Client: What is the target, and where does the binder sit?

Consultant: It is a phosphoesterase from the TACK group of archaea, possibly a single domain. The site combines an exposed strand with neighboring helices and loops. All structures and binding effects here are computed, not measured.

Client: The target sequence is: MRVLVVSDTHVPVLARKLPDQLLEEAQACSAILHAGDLVSSGVLDQLSGLVPTYAVHGNQDSPTVRARLPSHLTVTLGKWTIGIVHGHEGRGMYTEDRAFNAFTSQRVDIIVFGHSHQPMNMKREGVLMFNPGSPVAGRGGQGNTYGLLELGDSVDSKIVRVT

The starting 93-residue minibinder is: QDKFKLESSDGELPIVIEANSNSKYFPKKPTKEDIEKAKKAAEKVAKEAKKKGFDEARAIIYPTKKGKSAILYLKSKKDPPGSWTAKPIDLDQ

In silico complex, binder last:
Amino acid sequence: MRVLVVSDTHVPVLARKLPDQLLEEAQACSAILHAGDLVSSGVLDQLSGLVPTYAVHGNQDSPTVRARLPSHLTVTLGKWTIGIVHGHEGRGMYTEDRAFNAFTSQRVDIIVFGHSHQPMNMKREGVLMFNPGSPVAGRGGQGNTYGLLELGDSVDSKIVRVT
Amino acid sequence: QDKFKLESSDGELPIVIEANSNSKYFPKKPTKEDIEKAKKAAEKVAKEAKKKGFDEARAIIYPTKKGKSAILYLKSKKDPPGSWTAKPIDLDQ
């Protein structure tokens, strides 16, 4: 099962539309995970019209988006339990600490988060910490990015640069 | 965008069924059969979800390009208000 992971799309505020590369990739996926800061409900509707889309709201999201989405989401896809949170709130100094602490009382295999616009793909205490960055407003020198998860007997994860 | 809401009369776990339609991103409307399949699938899960401590269930139908699917959202009063659990529902079963 191939899963598109995206965050901090900021449409229409920072970009007029989602990149064509991202939309093409989404059509080859079975699901989309969005870790917040969409910003408009139009982004949510566009992605949901392609494949099943699981999203949380972030700190920049419109009132309409906030009313439709949770702050924290746990999803089971195949045998894998995925926690999704934006990472702007909670306990911790850094975004990844807040995301990690959001799921300490609940066992998850993968934590998908955003907010920093910086990609992360590493394990912490047996949990895959996965930030796809931003496809439109990347920070930290890695460019604009999104993520891919391949969920099978194991998890394969990668960050993909938008060109 | 248009929404269709159905409530289950299963008695112990309220279920709301929604379908998004009539937007440029959802060009196909869900059929009555799609809604009934989603209702039946959500009702099957409602009994198990109640045992696991969930208090609310909401099924949303997505008429995607790859076919029709539904996502079941579950909430518990014991969890923070913004914390949801989601599971995919296969409407072709």

What does K66M/I71A do in the first trial?

Consultant: Binder K66 hydrogen-bonds to the backbone of target Q27 and C29, while binder I71 rests against target P52 and Y54. The pair is predicted to weaken binding. Methionine holds no lasting contact and alanine keeps only Y54, so either loss could be responsible.

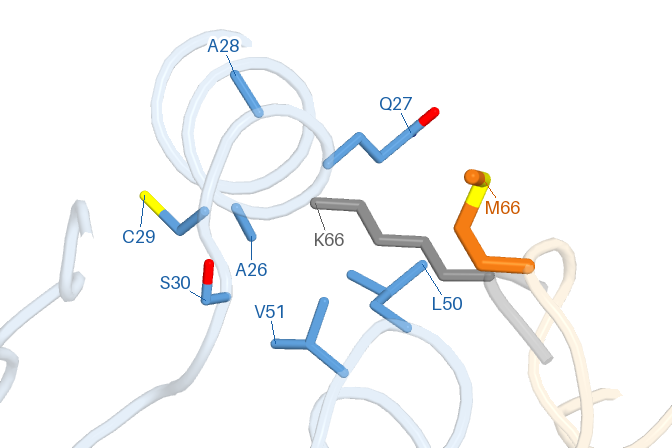
K66M near target Q27, C29 and V51, with the old side chain gray, the new one orange and target residues blue. The close-ups each come from a single predicted structure, whose polar contacts are dashed; a bond that most other predictions lack is treated as absent in the text.

Client: What about K65V/P88V?

Consultant: The binder's loop residue K65 lies against target L50, and its P88 grazes target Y54, T76 and L77. This version is predicted to bind more weakly. Both valines only skim the target and binder I71 loses target P52, though neither mutation can be singled out.

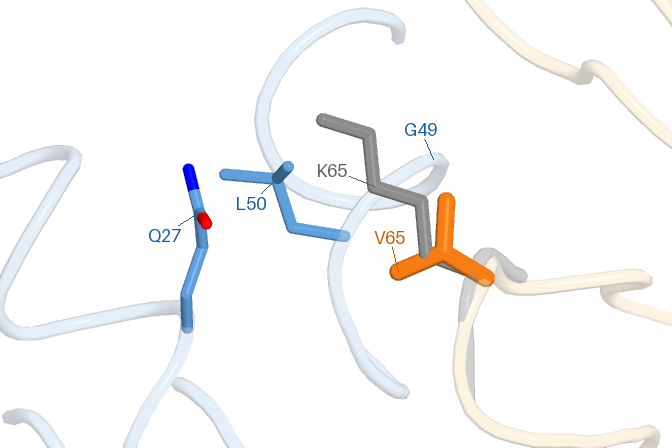
K65V beside target Q27, G49 and L50.

Client: And K66Q?

Consultant: It replaces the lysine that bonds to target Q27 and C29 and also touches V51. Predicted binding is about the same. Glutamine keeps the Q27 backbone bond, suggesting that a positive charge is unnecessary.

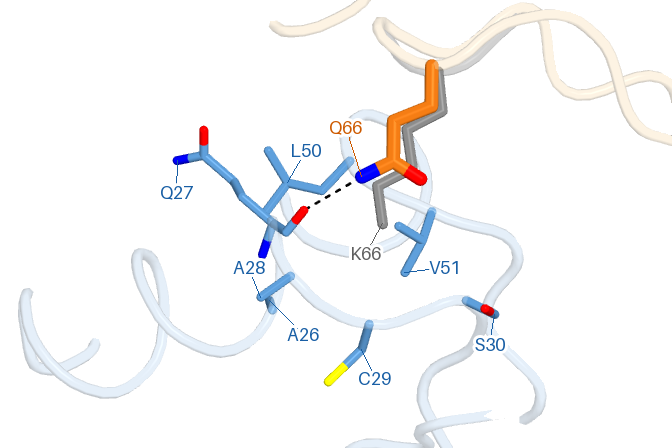
K66Q near target Q27, C29 and V51.

Client: How does W84L/T85F fare?

Consultant: Binder W84 covers target L69 and P70, and its backbone pairs with target H72 and T74; binder T85 brushes target L73 and T74. Little change in binding is predicted. Leucine retains P70 and the backbone bonds, which may matter more than the ring, while phenylalanine meets target T74 and Q106.

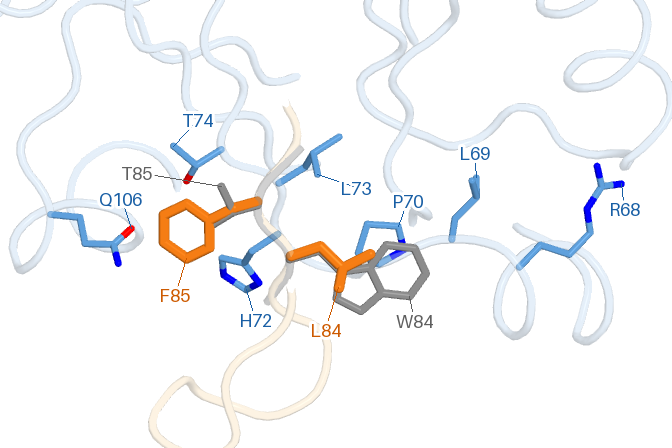
W84L/T85F with target L69, P70, H72, T74 and Q106.

Client: What happens with N20Y/K87V?

Consultant: Binder N20 just reaches target R68, and binder K87 has no stable contact. Together, the mutations are predicted to strengthen binding, and this becomes the reference. The longer tyrosine hydrogen-bonds to R68, and binder A86 gains target L73 and V75. Valine stays off the target but may stabilize its own strand, so the credit cannot be divided.

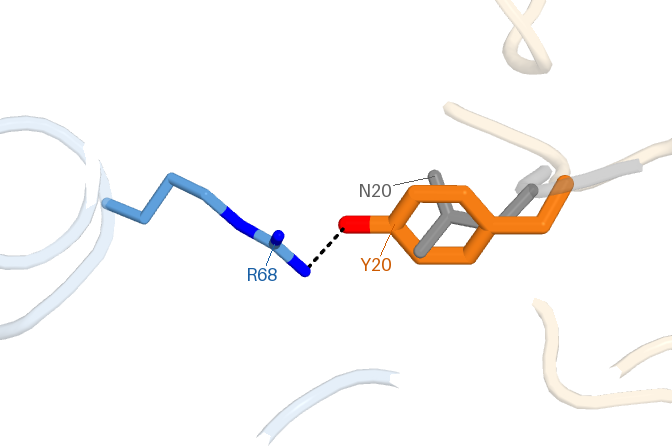
N20Y beside target R68.

Client: What does S69A do on that background?

Consultant: Binder S69, on the fourth strand, sits at the fringe of target P52. Predicted binding hardly moves, so the reference stands. Alanine settles against the proline, but binder W84 loses target R68, perhaps offsetting that.

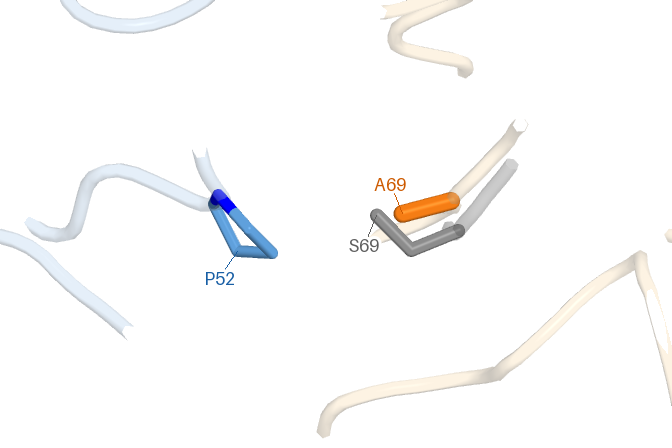
S69A beside target P52.

Client: And W84V?

Consultant: In the reference, this tryptophan spans target R68, L69 and P70. Binding is predicted to stay much the same. Valine touches target P70 and L73 and preserves the strand pairing, again suggesting that a smaller hydrophobic residue suffices.

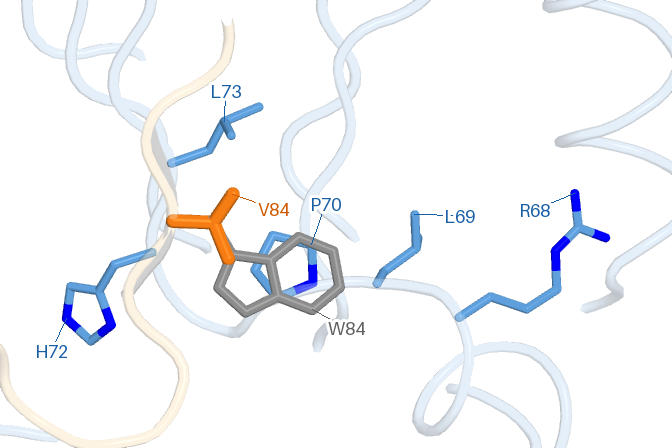
W84V with target R68, L69, P70, H72 and L73.

Client: What about K75R?

Consultant: Binder K75, on the fourth strand, has no persistent target contact. The prediction is essentially unchanged binding. Arginine keeps the charge and likewise stays clear of the target.

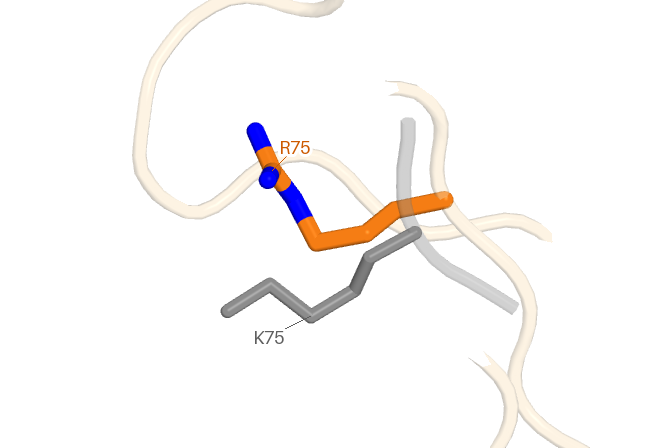
K75R, with no target residue near enough to show.

Client: How about I71N/A86I?

Consultant: Binder I71 contacts target P52 and Y54. Binder A86 nestles against target Y54, L73 and V75, with its backbone bonded to T74. The design is predicted to bind far more weakly, and its position on the target becomes uncertain. Asparagine may be too polar for this hydrophobic patch, or isoleucine too bulky for the paired strands, but neither is tested alone.

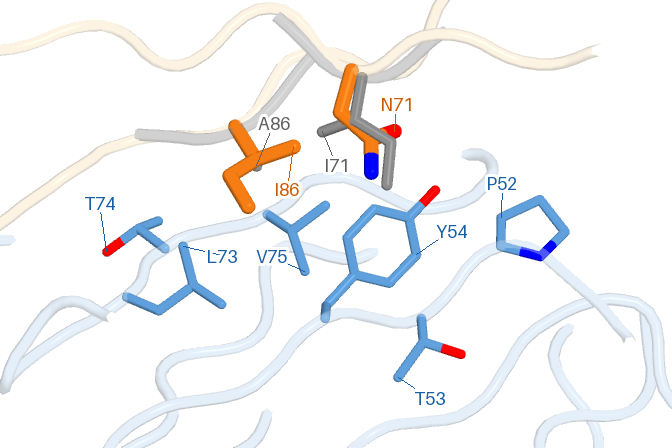
I71N/A86I with target P52, Y54, L73, T74 and V75.

Client: What does P63I do?

Consultant: Binder P63 sits on the third strand, without a regular target contact. The mutant is predicted to bind more tightly and becomes the reference, keeping N20Y/K87V. Isoleucine does not engage the target either; binder K66 gains target L50 while binder T64 loses L50 and V51. The contacts don't explain the gain, but isoleucine may suit a strand better than proline does.

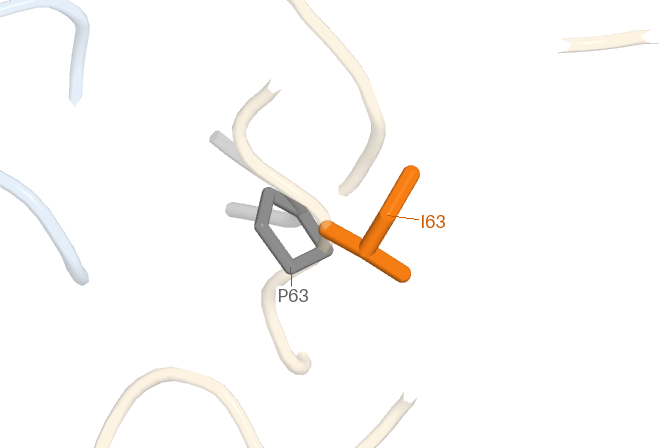
P63I, with no target residue near enough to show.

Client: And Y62Q/W84Y?

Consultant: Binder Y62 leans on target S48, and binder W84 on target L69 and P70. This combination is predicted to weaken binding greatly. Glutamine only grazes S48 and its neighbors, while the new tyrosine keeps P70 and the backbone bonds but loses L69. Both positions give up some packing, which may add up.

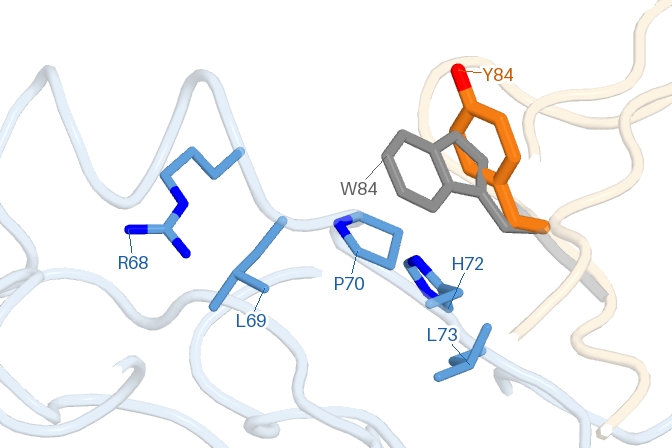
W84Y with target L69, P70, H72 and L73.

Client: What about Y62Q alone?

Consultant: This removes the ring lying on target S48 but leaves binder W84. It too is predicted to bind more weakly, though less drastically. Glutamine skims target S48, P52 and T53, probably a poor substitute for a broad aromatic surface. The comparison suggests that W84Y adds a cost, at least alongside Y62Q.

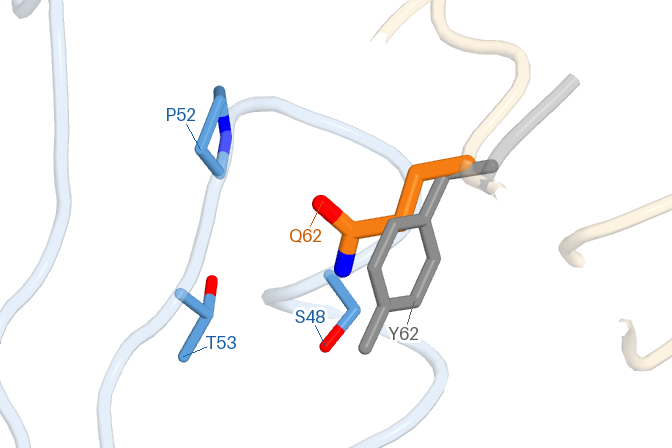
Y62Q with target S48, P52 and T53.

Client: And Y62Q/S69V?

Consultant: Binder Y62 contacts target S48, while binder S69 is marginally in touch with target P52. The pair is predicted to weaken binding. Glutamine now meets S48 and bonds to the target T53 backbone, and valine presses on P52, but binder Y20 loses its bond to target R68. The added contacts apparently cannot replace the ring at 62.

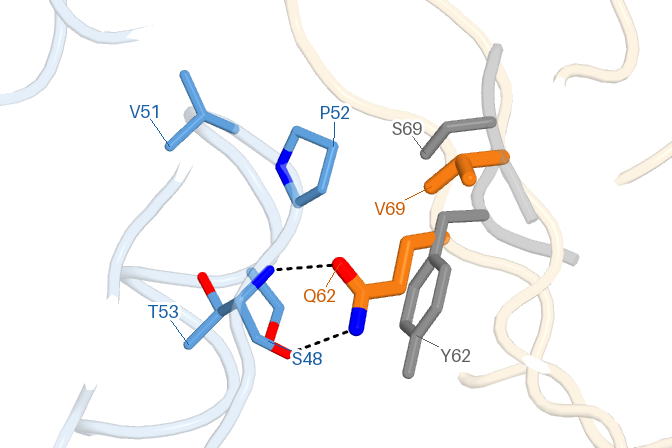
Y62Q/S69V with target S48, V51, P52 and T53.

Client: What does L6E do?

Consultant: Binder L6 lies in a loop, with no sustained target contact. No real shift in binding is predicted. Glutamate makes no contact either, which probably explains why its charge is tolerated.

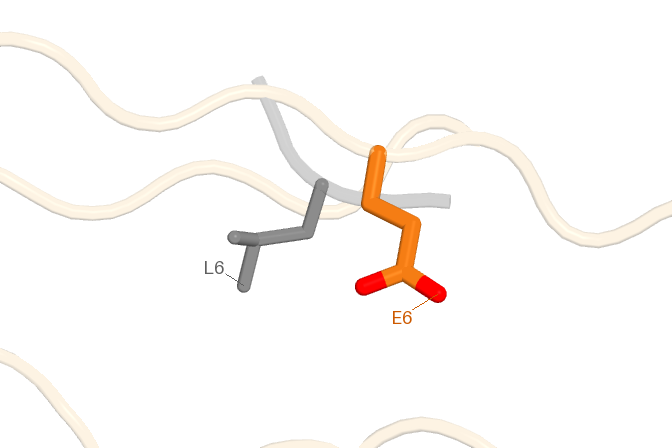
L6E, with no target residue near enough to show.

Client: And I63N?

Consultant: Binder I63 has no lasting hold on the target. The mutant is predicted to bind more weakly, so isoleucine stays. Asparagine also remains off the target. Like proline, it favors strands less than isoleucine does, which fits an effect on the binder's own structure.

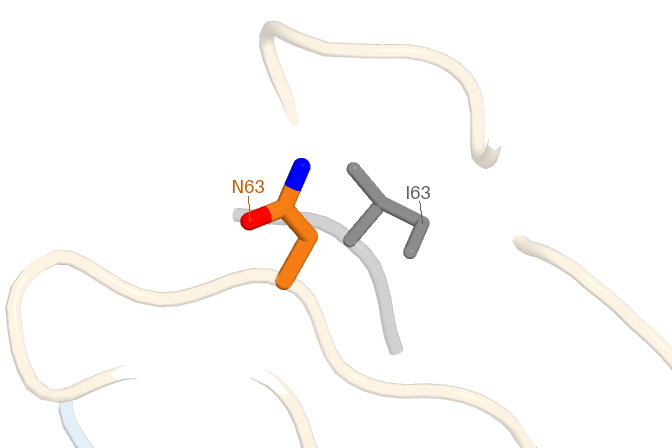
I63N, with no target residue near enough to show.

Client: Which design is best overall?

Consultant: The one carrying N20Y/P63I/K87V. It is predicted to bind far more tightly than the start, with a confidently modelled interface. Its sequence is: QDKFKLESSDGELPIVIEAYSNSKYFPKKPTKEDIEKAKKAAEKVAKEAKKKGFDEARAIIYITKKGKSAILYLKSKKDPPGSWTAVPIDLDQ

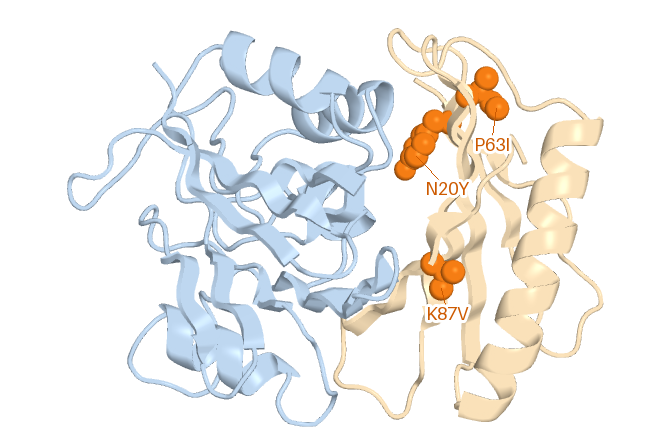
The final complex, with the target pale blue, the binder pale orange and the side chains changed by N20Y/P63I/K87V as orange spheres.

Client: So what does this target want from a binder?

Consultant: The predictions favor a binder strand, G82 through A86, whose backbone pairs with target S71, H72 and T74. Binder position 84 accepts tryptophan, valine or, alongside T85F, leucine. Hydrophobic I71 and small A86 cover target Y54, with binder Y73 against target L73.

Around this core, the predictions favor aromatic Y62 on target S48 and Y20 reaching target R68, although Y20 is only tested together with V87. Binder Y25 and F26 cover the target helix around D45, but are never varied. In the starting design, binder position 66 takes either lysine or glutamine. Behind the interface, a strand-forming isoleucine is preferred at 63.

They disfavor glutamine at 62, especially with tyrosine at 84, proline or asparagine at 63, and a polar 71 combined with a bulky 86. K66M/I71A and K65V/P88V are also best avoided.